# Substitutions in a minibinder against a DUF6957 domain-containing protein

The target was a DUF6957 domain-containing protein from Alteromonadales.

Target sequence: MKTTPTAHLNNLVSAFNHEGDLFDAGCDECDIDLYKSKSRKLFPYKSICVVKSWMWWDFEVTEEQSSLLKQNGQHASLIKADNVIDDETGRFRSGDWVRSSPLVSFTENCIFETQNTVYLLVGKGSRKTVSLDTAIAFV

Starting binder sequence: QNFRITLEYLKELAKEHPELFEKGKEEIKILMKEGKSARELLREAASLIREYEKEKGIRFTRNEHTELAMAIAYLNAKQYEEEQ

Predicted structure:
């Protein structure tokens, strides 16, 4: 079946808006300062971005693409969050959405490390699988 | 509350920058006639936004860039297909 440009763009919009399956990860709001401190100890040279209303995207990759990610210490997953609470770099205003780069490590069930930024996941989120085209649609 | 990129939101965003949207309409129509992909539409939209920023002496945030590019590409592609 041929996918039109409009259908592809509609799928991108749907990916931003649709919830996935409930995913039991993230910290309680009262523990934010605790996990910020842990994140600083674990990753002293990375900025911390605290997010809510987050969605974990697993994206489909070929075996070759998987090998390239692994060579960079990365996994085929990222976070799309609808509500930035606090971003140390000031790249995002409070309430902005963010899409992370691929996962490097996930610890303490809430510390989502990427190559330049640690995303602290607050509250419950969701998880779904998206296409690679959807995951990288915006650069 | 979850942020949502709806058709209604994109339409309102486009109204905030009518000169950009009108130029986007012309360029996207050309690319649709040429059979370009969604990625090519978004790339052209991003280029138009950068030109607009330079012309007006303004700078959009990264999120505004993405939202504007989606508005330009999606709304105009949808209109083109409806007119066929």
């Amino acid at each position: 079946m041929k996918t039109t440009p409009t259908a592809h763009l509609n799928n991108l919009v749907s990916a931003f808006n649709h919830e996935g399956d409930l995913f039991d990860a993230g910290c309680d709001e009262c523990d934010i300062d605790l996990y910020k401190s842990k994140s600083r100890k674990l990753f002293p040279y990375k900025s911390i971005c605290v997010v809510k209303s987050w969605m974990w995207w697993d994206f489909e990759v070929t075996e070759e693409q998987s090998s390239l990610l692994k060579q960079n210490g990365q996994h085929a997953s990222l976070i799309k969050a609808d509500n930035v609470i606090d971003d140390e770099t000031g790249r995002f205003r409070s309430g902005d959405w963010v899409r992370s780069s691929p996962l490097v490590s996930f610890t303490e069930n809430c510390i989502f490390e990427t190559q330049n930024t640690v995303y602290l996941l607050v509250g419950k989120g969701s998880r779904k699988t998206v296409s690679l085209d959807t995951a990288i649609a915006f650069v | 509350q979850n942020f949502r990129i709806t058709l209604e939101y994109l339409k309102e965003l486009a109204k905030e920058h009518p000169e950009l949207f009108e130029k986007g309409k012309e360029e996207i129509k050309i690319l649709m006639k040429e059979g370009k992909s969604a990625r090519e539409l978004l790339r052209e939209a991003a280029s138009l936004i950068r030109e607009y920023e330079k012309e007006k002496g303004i700078r959009f945030t990264r999120n505004e860039h993405t939202e504007l590019a989606m508005a330009i590409a999606y709304l105009n592609a949808k209109q083109y297909e409806e007119e066929q």

All structures and outcomes described here were predicted by computer, and none was measured in an assay.

## The binder's loops and the ends of helix 4

The first variant substituted K to I at position 36, in a binder loop, and computed binding was essentially unchanged. Both side chains only grazed the target's P5, so the lysine's charge probably mattered little there. The starting design remained the incumbent, the best design so far and the basis for the next variant.

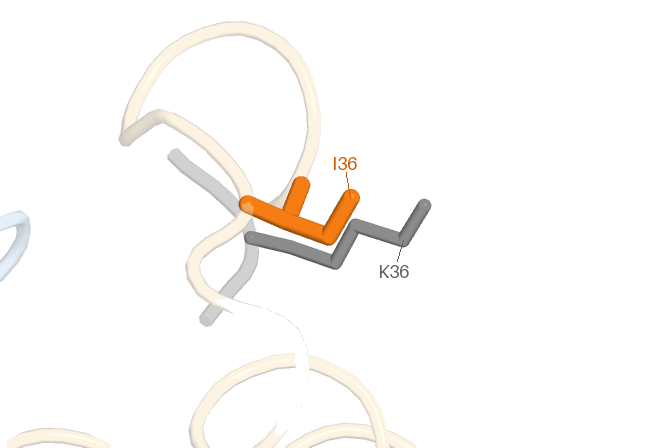
K to I at position 36, with no target residue near enough to draw; the close-ups show old side chains in gray, new ones in orange and target residues in blue. Each close-up shows one of several predicted models, with close polar atoms joined by dashes; the text follows the consensus of the predictions, so the two can differ.

With N to S at position 63, early in helix 4, the modelled interaction got weaker. The asparagine had lain against the target's W97 and hydrogen-bonded to its backbone. Serine kept the packing but lost the bond, probably because it was too short to reach. N63 was retained.

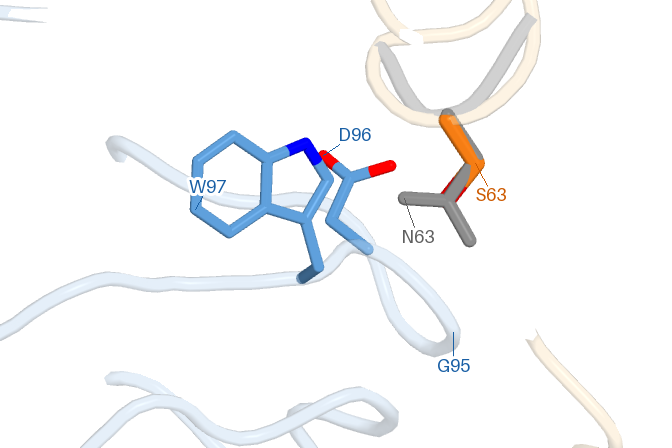
N to S at position 63 with target G95, D96 and W97, the old binder laid onto the new pose.

Combining N to P at position 2 with A to S at position 77 was predicted to be helpful. In the N-terminal loop, proline exchanged a hydrogen bond to the target's S53 for packing against it. Late in helix 4, serine kept the alanine's backbone hydrogen bond to the target's T6 and added one through its hydroxyl. That bond was a plausible source of the gain, but neither substitution was tested alone. This variant became the incumbent.

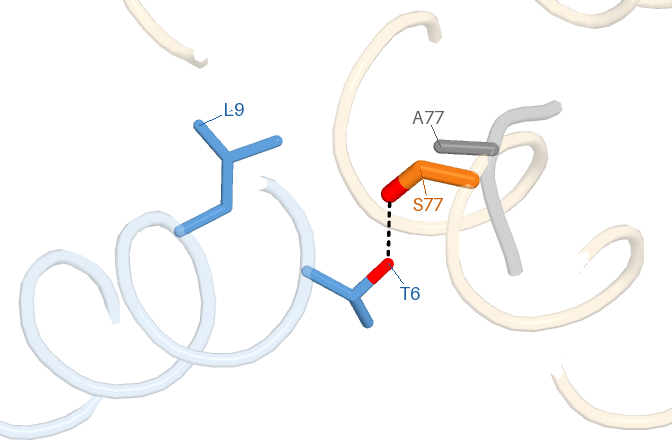
A to S at position 77, with target T6 and L9.

Computed binding went down with F to Y at position 3 and R to Y at position 39, and both were discarded. The binder's F3 had rested on the target's W97 and formed a backbone-to-backbone hydrogen bond with the target's D82. Tyrosine kept only the W97 contact, perhaps because accommodating its hydroxyl shifted the loop. In helix 3, R39 had brushed the target's I136 and V139, whereas Y39 made no persistent contact. Either change could have caused the loss.

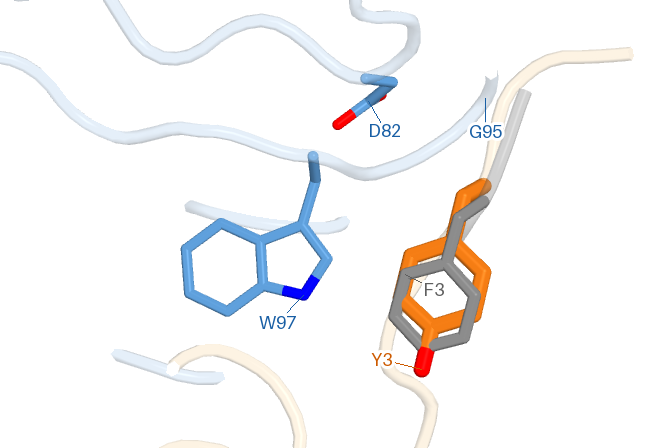
F to Y at position 3, with target D82, G95 and W97.

T to S at position 61, in the loop before helix 4, was predicted to be harmless but brought no gain. Neither residue engaged the target consistently, so removing a methyl group presumably altered little. The incumbent stood.

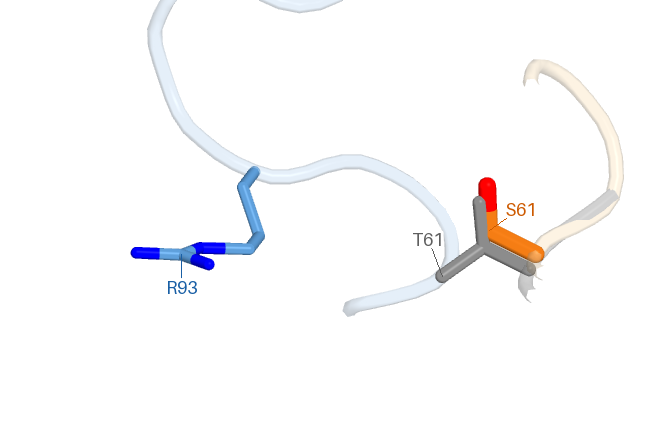
T to S at position 61, with target R93.

## The binder's helices and the target's N-terminal helix

A to E at position 38, in helix 3, was expected to reduce affinity sharply and was not kept. The alanine had nestled against the target's P5, H8 and L9. Glutamate still touched H8 and L9 but lost P5. A longer, charged side chain probably suited this close, largely nonpolar site poorly, since a carboxylate is costly to remove from water.

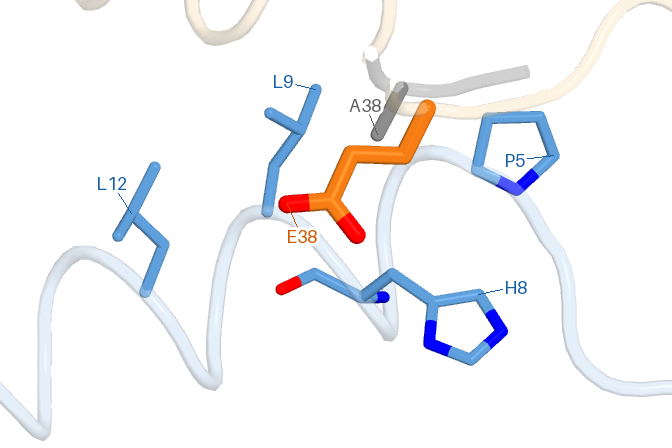
A to E at position 38, with target P5, H8, L9 and L12.

The modelled interaction also weakened with M to E at position 70, in helix 4. Methionine had spanned a hydrophobic patch formed by the target's L12, V13, F16 and F138, of which glutamate retained V13 and F138. The binder's Y74 shifted its packing from the target's V13 toward T6, while binder R4 and I5 picked up target N17 and V13, respectively. These additions apparently did not offset a charge placed on a nonpolar surface, and M70 stayed.

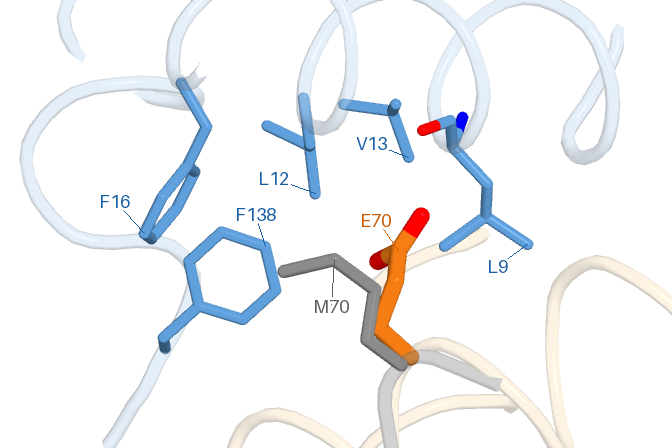
M to E at position 70, with target L9, L12, V13, F16 and F138.

A variant carrying A to V at position 38 and M to F at position 70 left computed binding about level. Valine preserved the contacts with the target's P5, H8 and L9. Phenylalanine covered the target's L12, V13 and F138, and reached L9 in place of F16. The binder's L42 lost target L9, while its F3, R4 and I5 gained target F16, N17 and V13, respectively. Set beside the glutamate variants, this suggested that both sites tolerated added bulk if it was nonpolar, although opposing effects could have cancelled. Neither substitution was adopted.

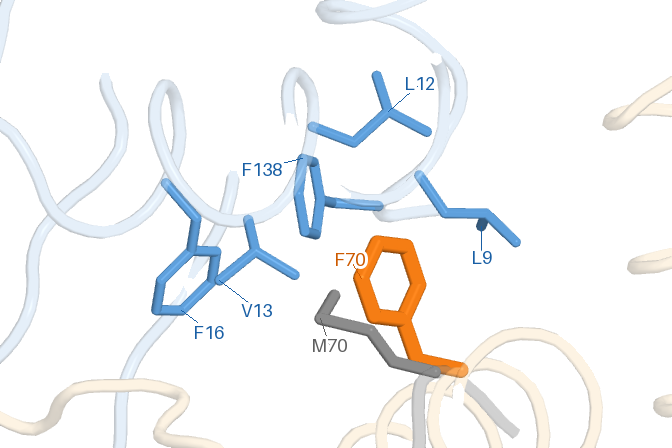
M to F at position 70, with target L9, L12, V13, F16 and F138.

L to P at position 10, in the binder's helix 1, was predicted to be harmful. Leucine had made only glancing contact with the target's V13, and proline made no lasting contact. Farther away, the hydrogen bond from binder E67 to target W97 disappeared, despite new packing by binder F3 and I5 and relief of a like-charge approach between binder R62 and target R91. Proline disrupts helices, so the damage may have come through the binder's fold. The leucine was kept.

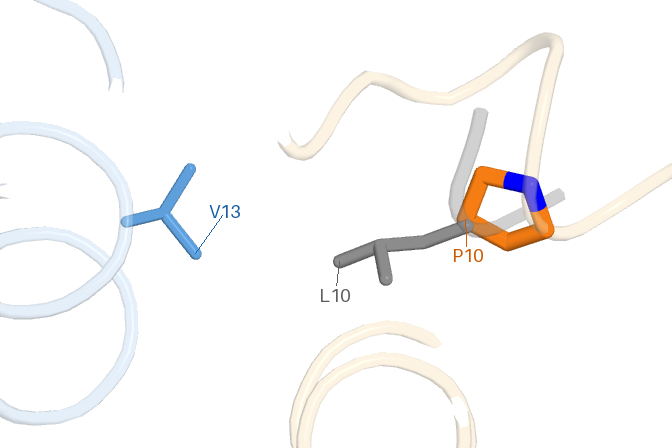
L to P at position 10, with target V13.

Substituting S to T at position 37 made no appreciable difference to computed binding. Like its neighbour at position 36, this loop residue only skimmed the target's P5 in either form. The incumbent was unchanged.

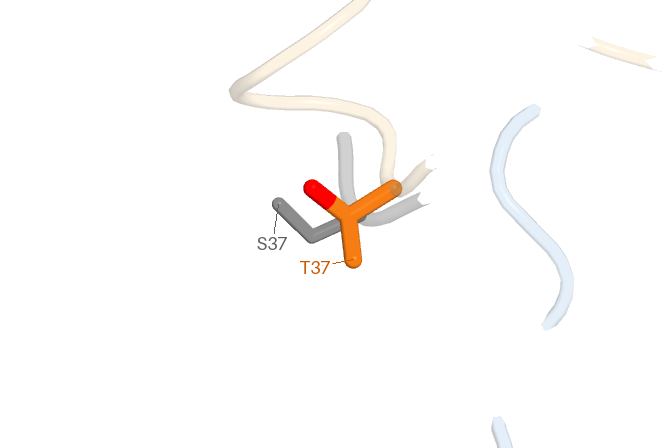
S to T at position 37, with no target residue near enough to draw.

Together, A to R at position 69 and S to P at position 77, both in helix 4, were expected to reduce affinity. Arginine reached the backbone of the target's A137 from a position that had made no regular contact, and binder R39 gained a salt bridge to target D133. Proline, however, lost the hydrogen bonds to the target's T6. Binder Y74 also let go of target N10 and V13, and binder A38 of target L9. Proline lacks a hydroxyl and can bend a helix, making it the likelier cause, though this was not isolated. Both substitutions were dropped.

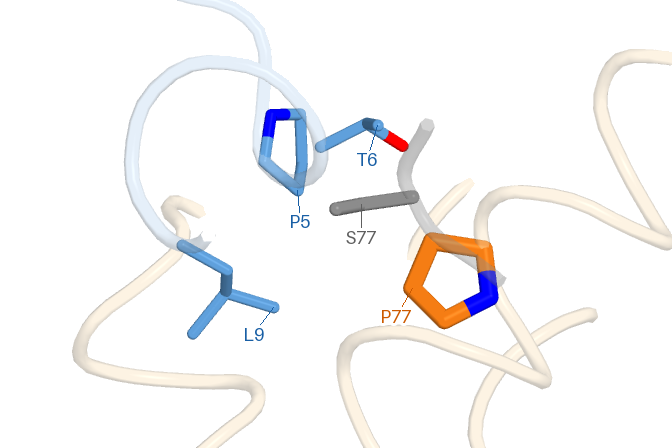
S to P at position 77, with target P5, T6 and L9.

## The binder's N-terminal loop and the middle of helix 4

R to F at position 4, in the N-terminal loop, lowered computed binding and was set aside. Phenylalanine packed against the target's N17, which arginine had scarcely touched, so the contacts did not explain the result. The positive charge may have been useful near the target's acidic E19 and D82, with which R4 paired in some other models.

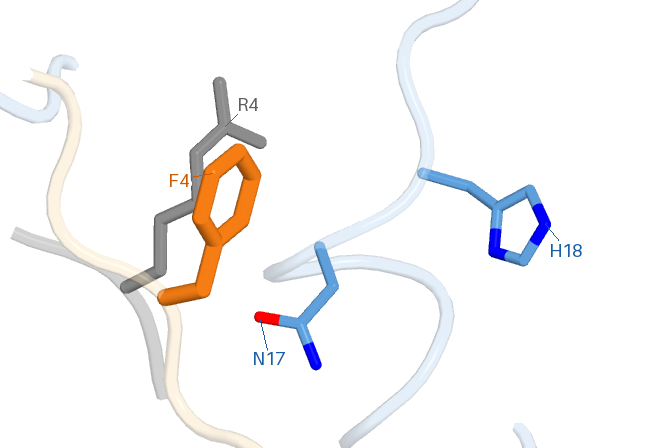
R to F at position 4, with target N17 and H18.

The modelled interaction became much weaker with A to K at position 73 and Y to S at position 74. In the incumbent, both helix 4 residues lay against the target's L9, and the tyrosine also covered the target's N10 and V13 and hydrogen-bonded to N10. The variant could not be placed reliably on the target, so its contacts were unknown. A long, charged side chain beside L9 and the loss of a broad aromatic surface could each have contributed. The incumbent was retained.

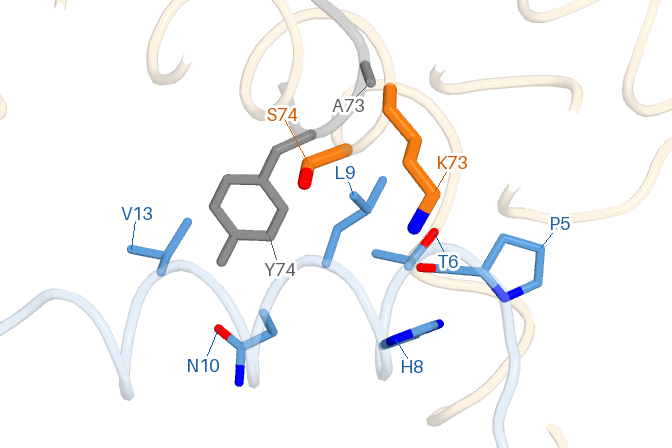
Y to S at position 74 and A to K at position 73 with target P5, T6, H8, L9, N10 and V13, the variant laid onto the earlier design's pose.

On its own, A to L at position 73 was predicted to be harmful, and it was not carried forward. Leucine still touched the target's L9, but binder A38 and L42 no longer did, and S77 lost its backbone hydrogen bond to the target's T6. The larger side chain seemed to hold neighbouring residues away from the target, suggesting that size was limiting here even for a hydrophobic group.

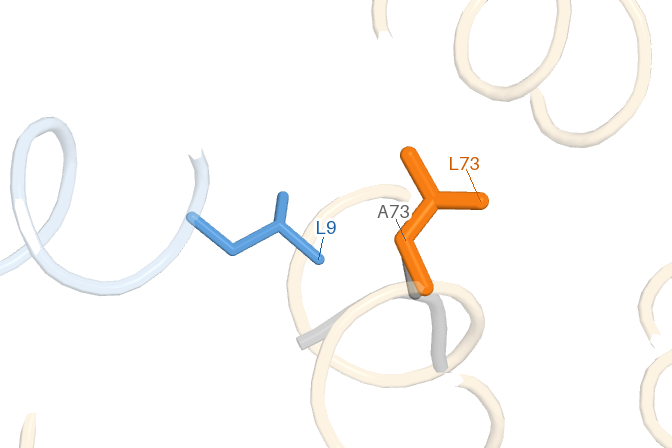
A to L at position 73, with target L9.

A to G at the same position left the modelled interaction about as strong as before. Glycine had little contact with the target's L9, while binder R4 gained packing on target N17 and a salt bridge to target D82. Leaving room at position 73 apparently mattered more than the alanine's own contact. With no clear gain, A73 remained.

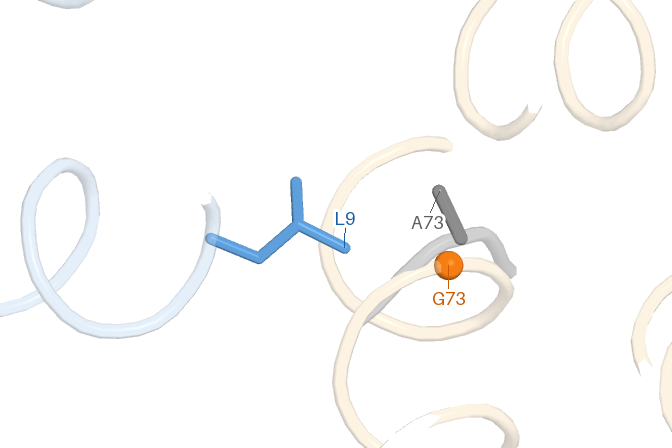
A to G at position 73, with target L9.

I to L at position 5, in the N-terminal loop, was expected to enhance affinity greatly. Leucine kept the packing on the target's F16 and the backbone hydrogen bond to N17, but gave up the isoleucine's contact with W97. Alongside it, binder F3 gained packing on target F16 and D82, and binder R4 on target N17. Moving the side-chain branch away from the backbone may have let the loop settle more closely. Some of these contacts had also appeared in variants that did not improve, so they explained the large gain only in part. This variant became the incumbent.

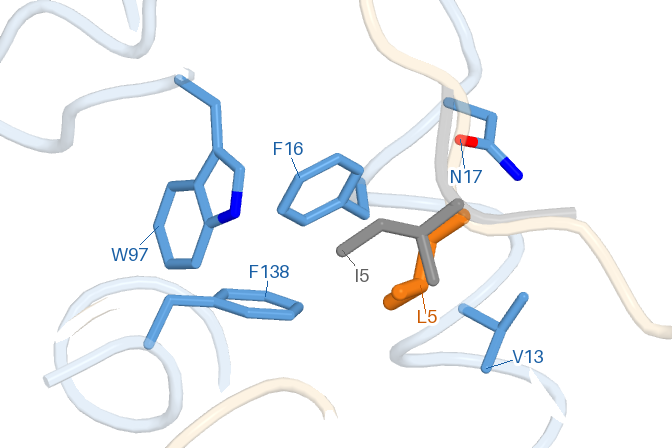
I to L at position 5, with target V13, F16, N17, W97 and F138.

Computed binding fell steeply with E to R at position 67 and A to R at position 73, both in helix 4. E67 had hydrogen-bonded to the target's W97, and A73 had sat against the target's L9. No dependable binding geometry emerged for the variant. Arginine could not readily replace glutamate as a hydrogen-bond acceptor, and its bulk at position 73 probably caused crowding, but the two effects could not be separated. Neither substitution was kept.

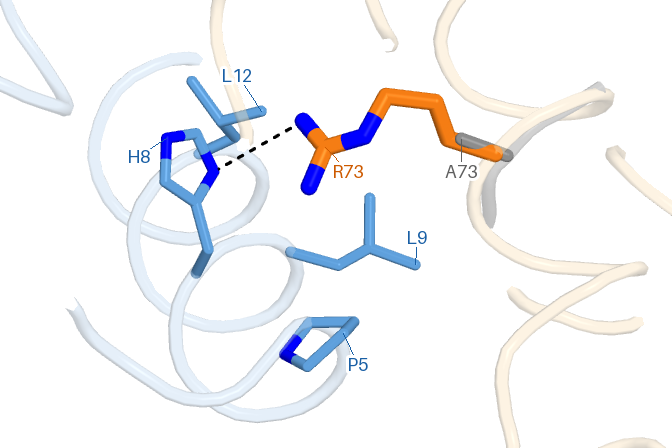
A to R at position 73, with target P5, H8, L9 and L12.

## The complex as a whole

The best design carried N to P at position 2, I to L at position 5 and A to S at position 77. Its predicted binding was much stronger than that of the starting design, and its interface was modelled with confidence.

Final binder sequence: QPFRLTLEYLKELAKEHPELFEKGKEEIKILMKEGKSARELLREAASLIREYEKEKGIRFTRNEHTELAMAIAYLNSKQYEEEQ

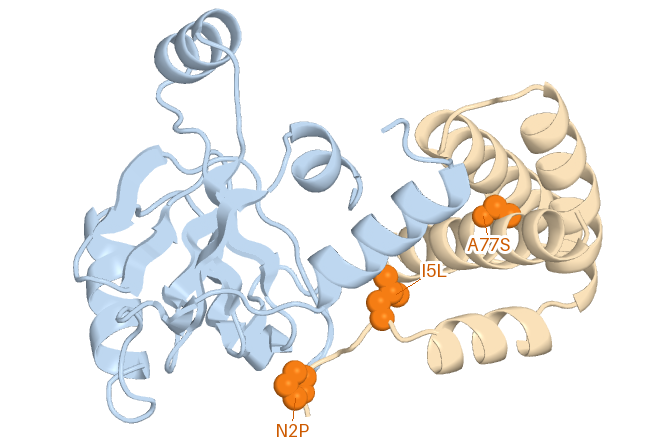
The final complex, with the target in pale blue, the binder in pale orange and side chains that differ from the start as orange spheres.

## What the target wants from a binder

Along the target's N-terminal helix, the predictions favored close, mostly nonpolar packing around L9. This called for a small nonpolar side chain at binder position 38, alanine or glycine at 73, and a large hydrophobic one at 70. Binder M32 and L42 added packing on target P5 and L9, and binder Y74 covered target L9, N10 and V13, although none of these was varied alone. The target's T6 offered hydrogen bonds to binder S77 and E81.

Around the target's F16, N17 and W97, the predictions favored leucine over isoleucine at binder position 5. They also supported keeping F3 for packing and R4, which formed salt bridges to target E19 and D82 in the final model. Binder N63 supplied a hydrogen bond to the W97 backbone that serine did not, with T66 and E67 engaging the same target residue.

Conservative changes at binder positions 37 and 61, and loss of the charge at 36, made little predicted difference. The predictions argued against glutamate at 38 or 70, anything bulky at 73, and proline within the binder's helices, even where the replaced residue hardly met the target.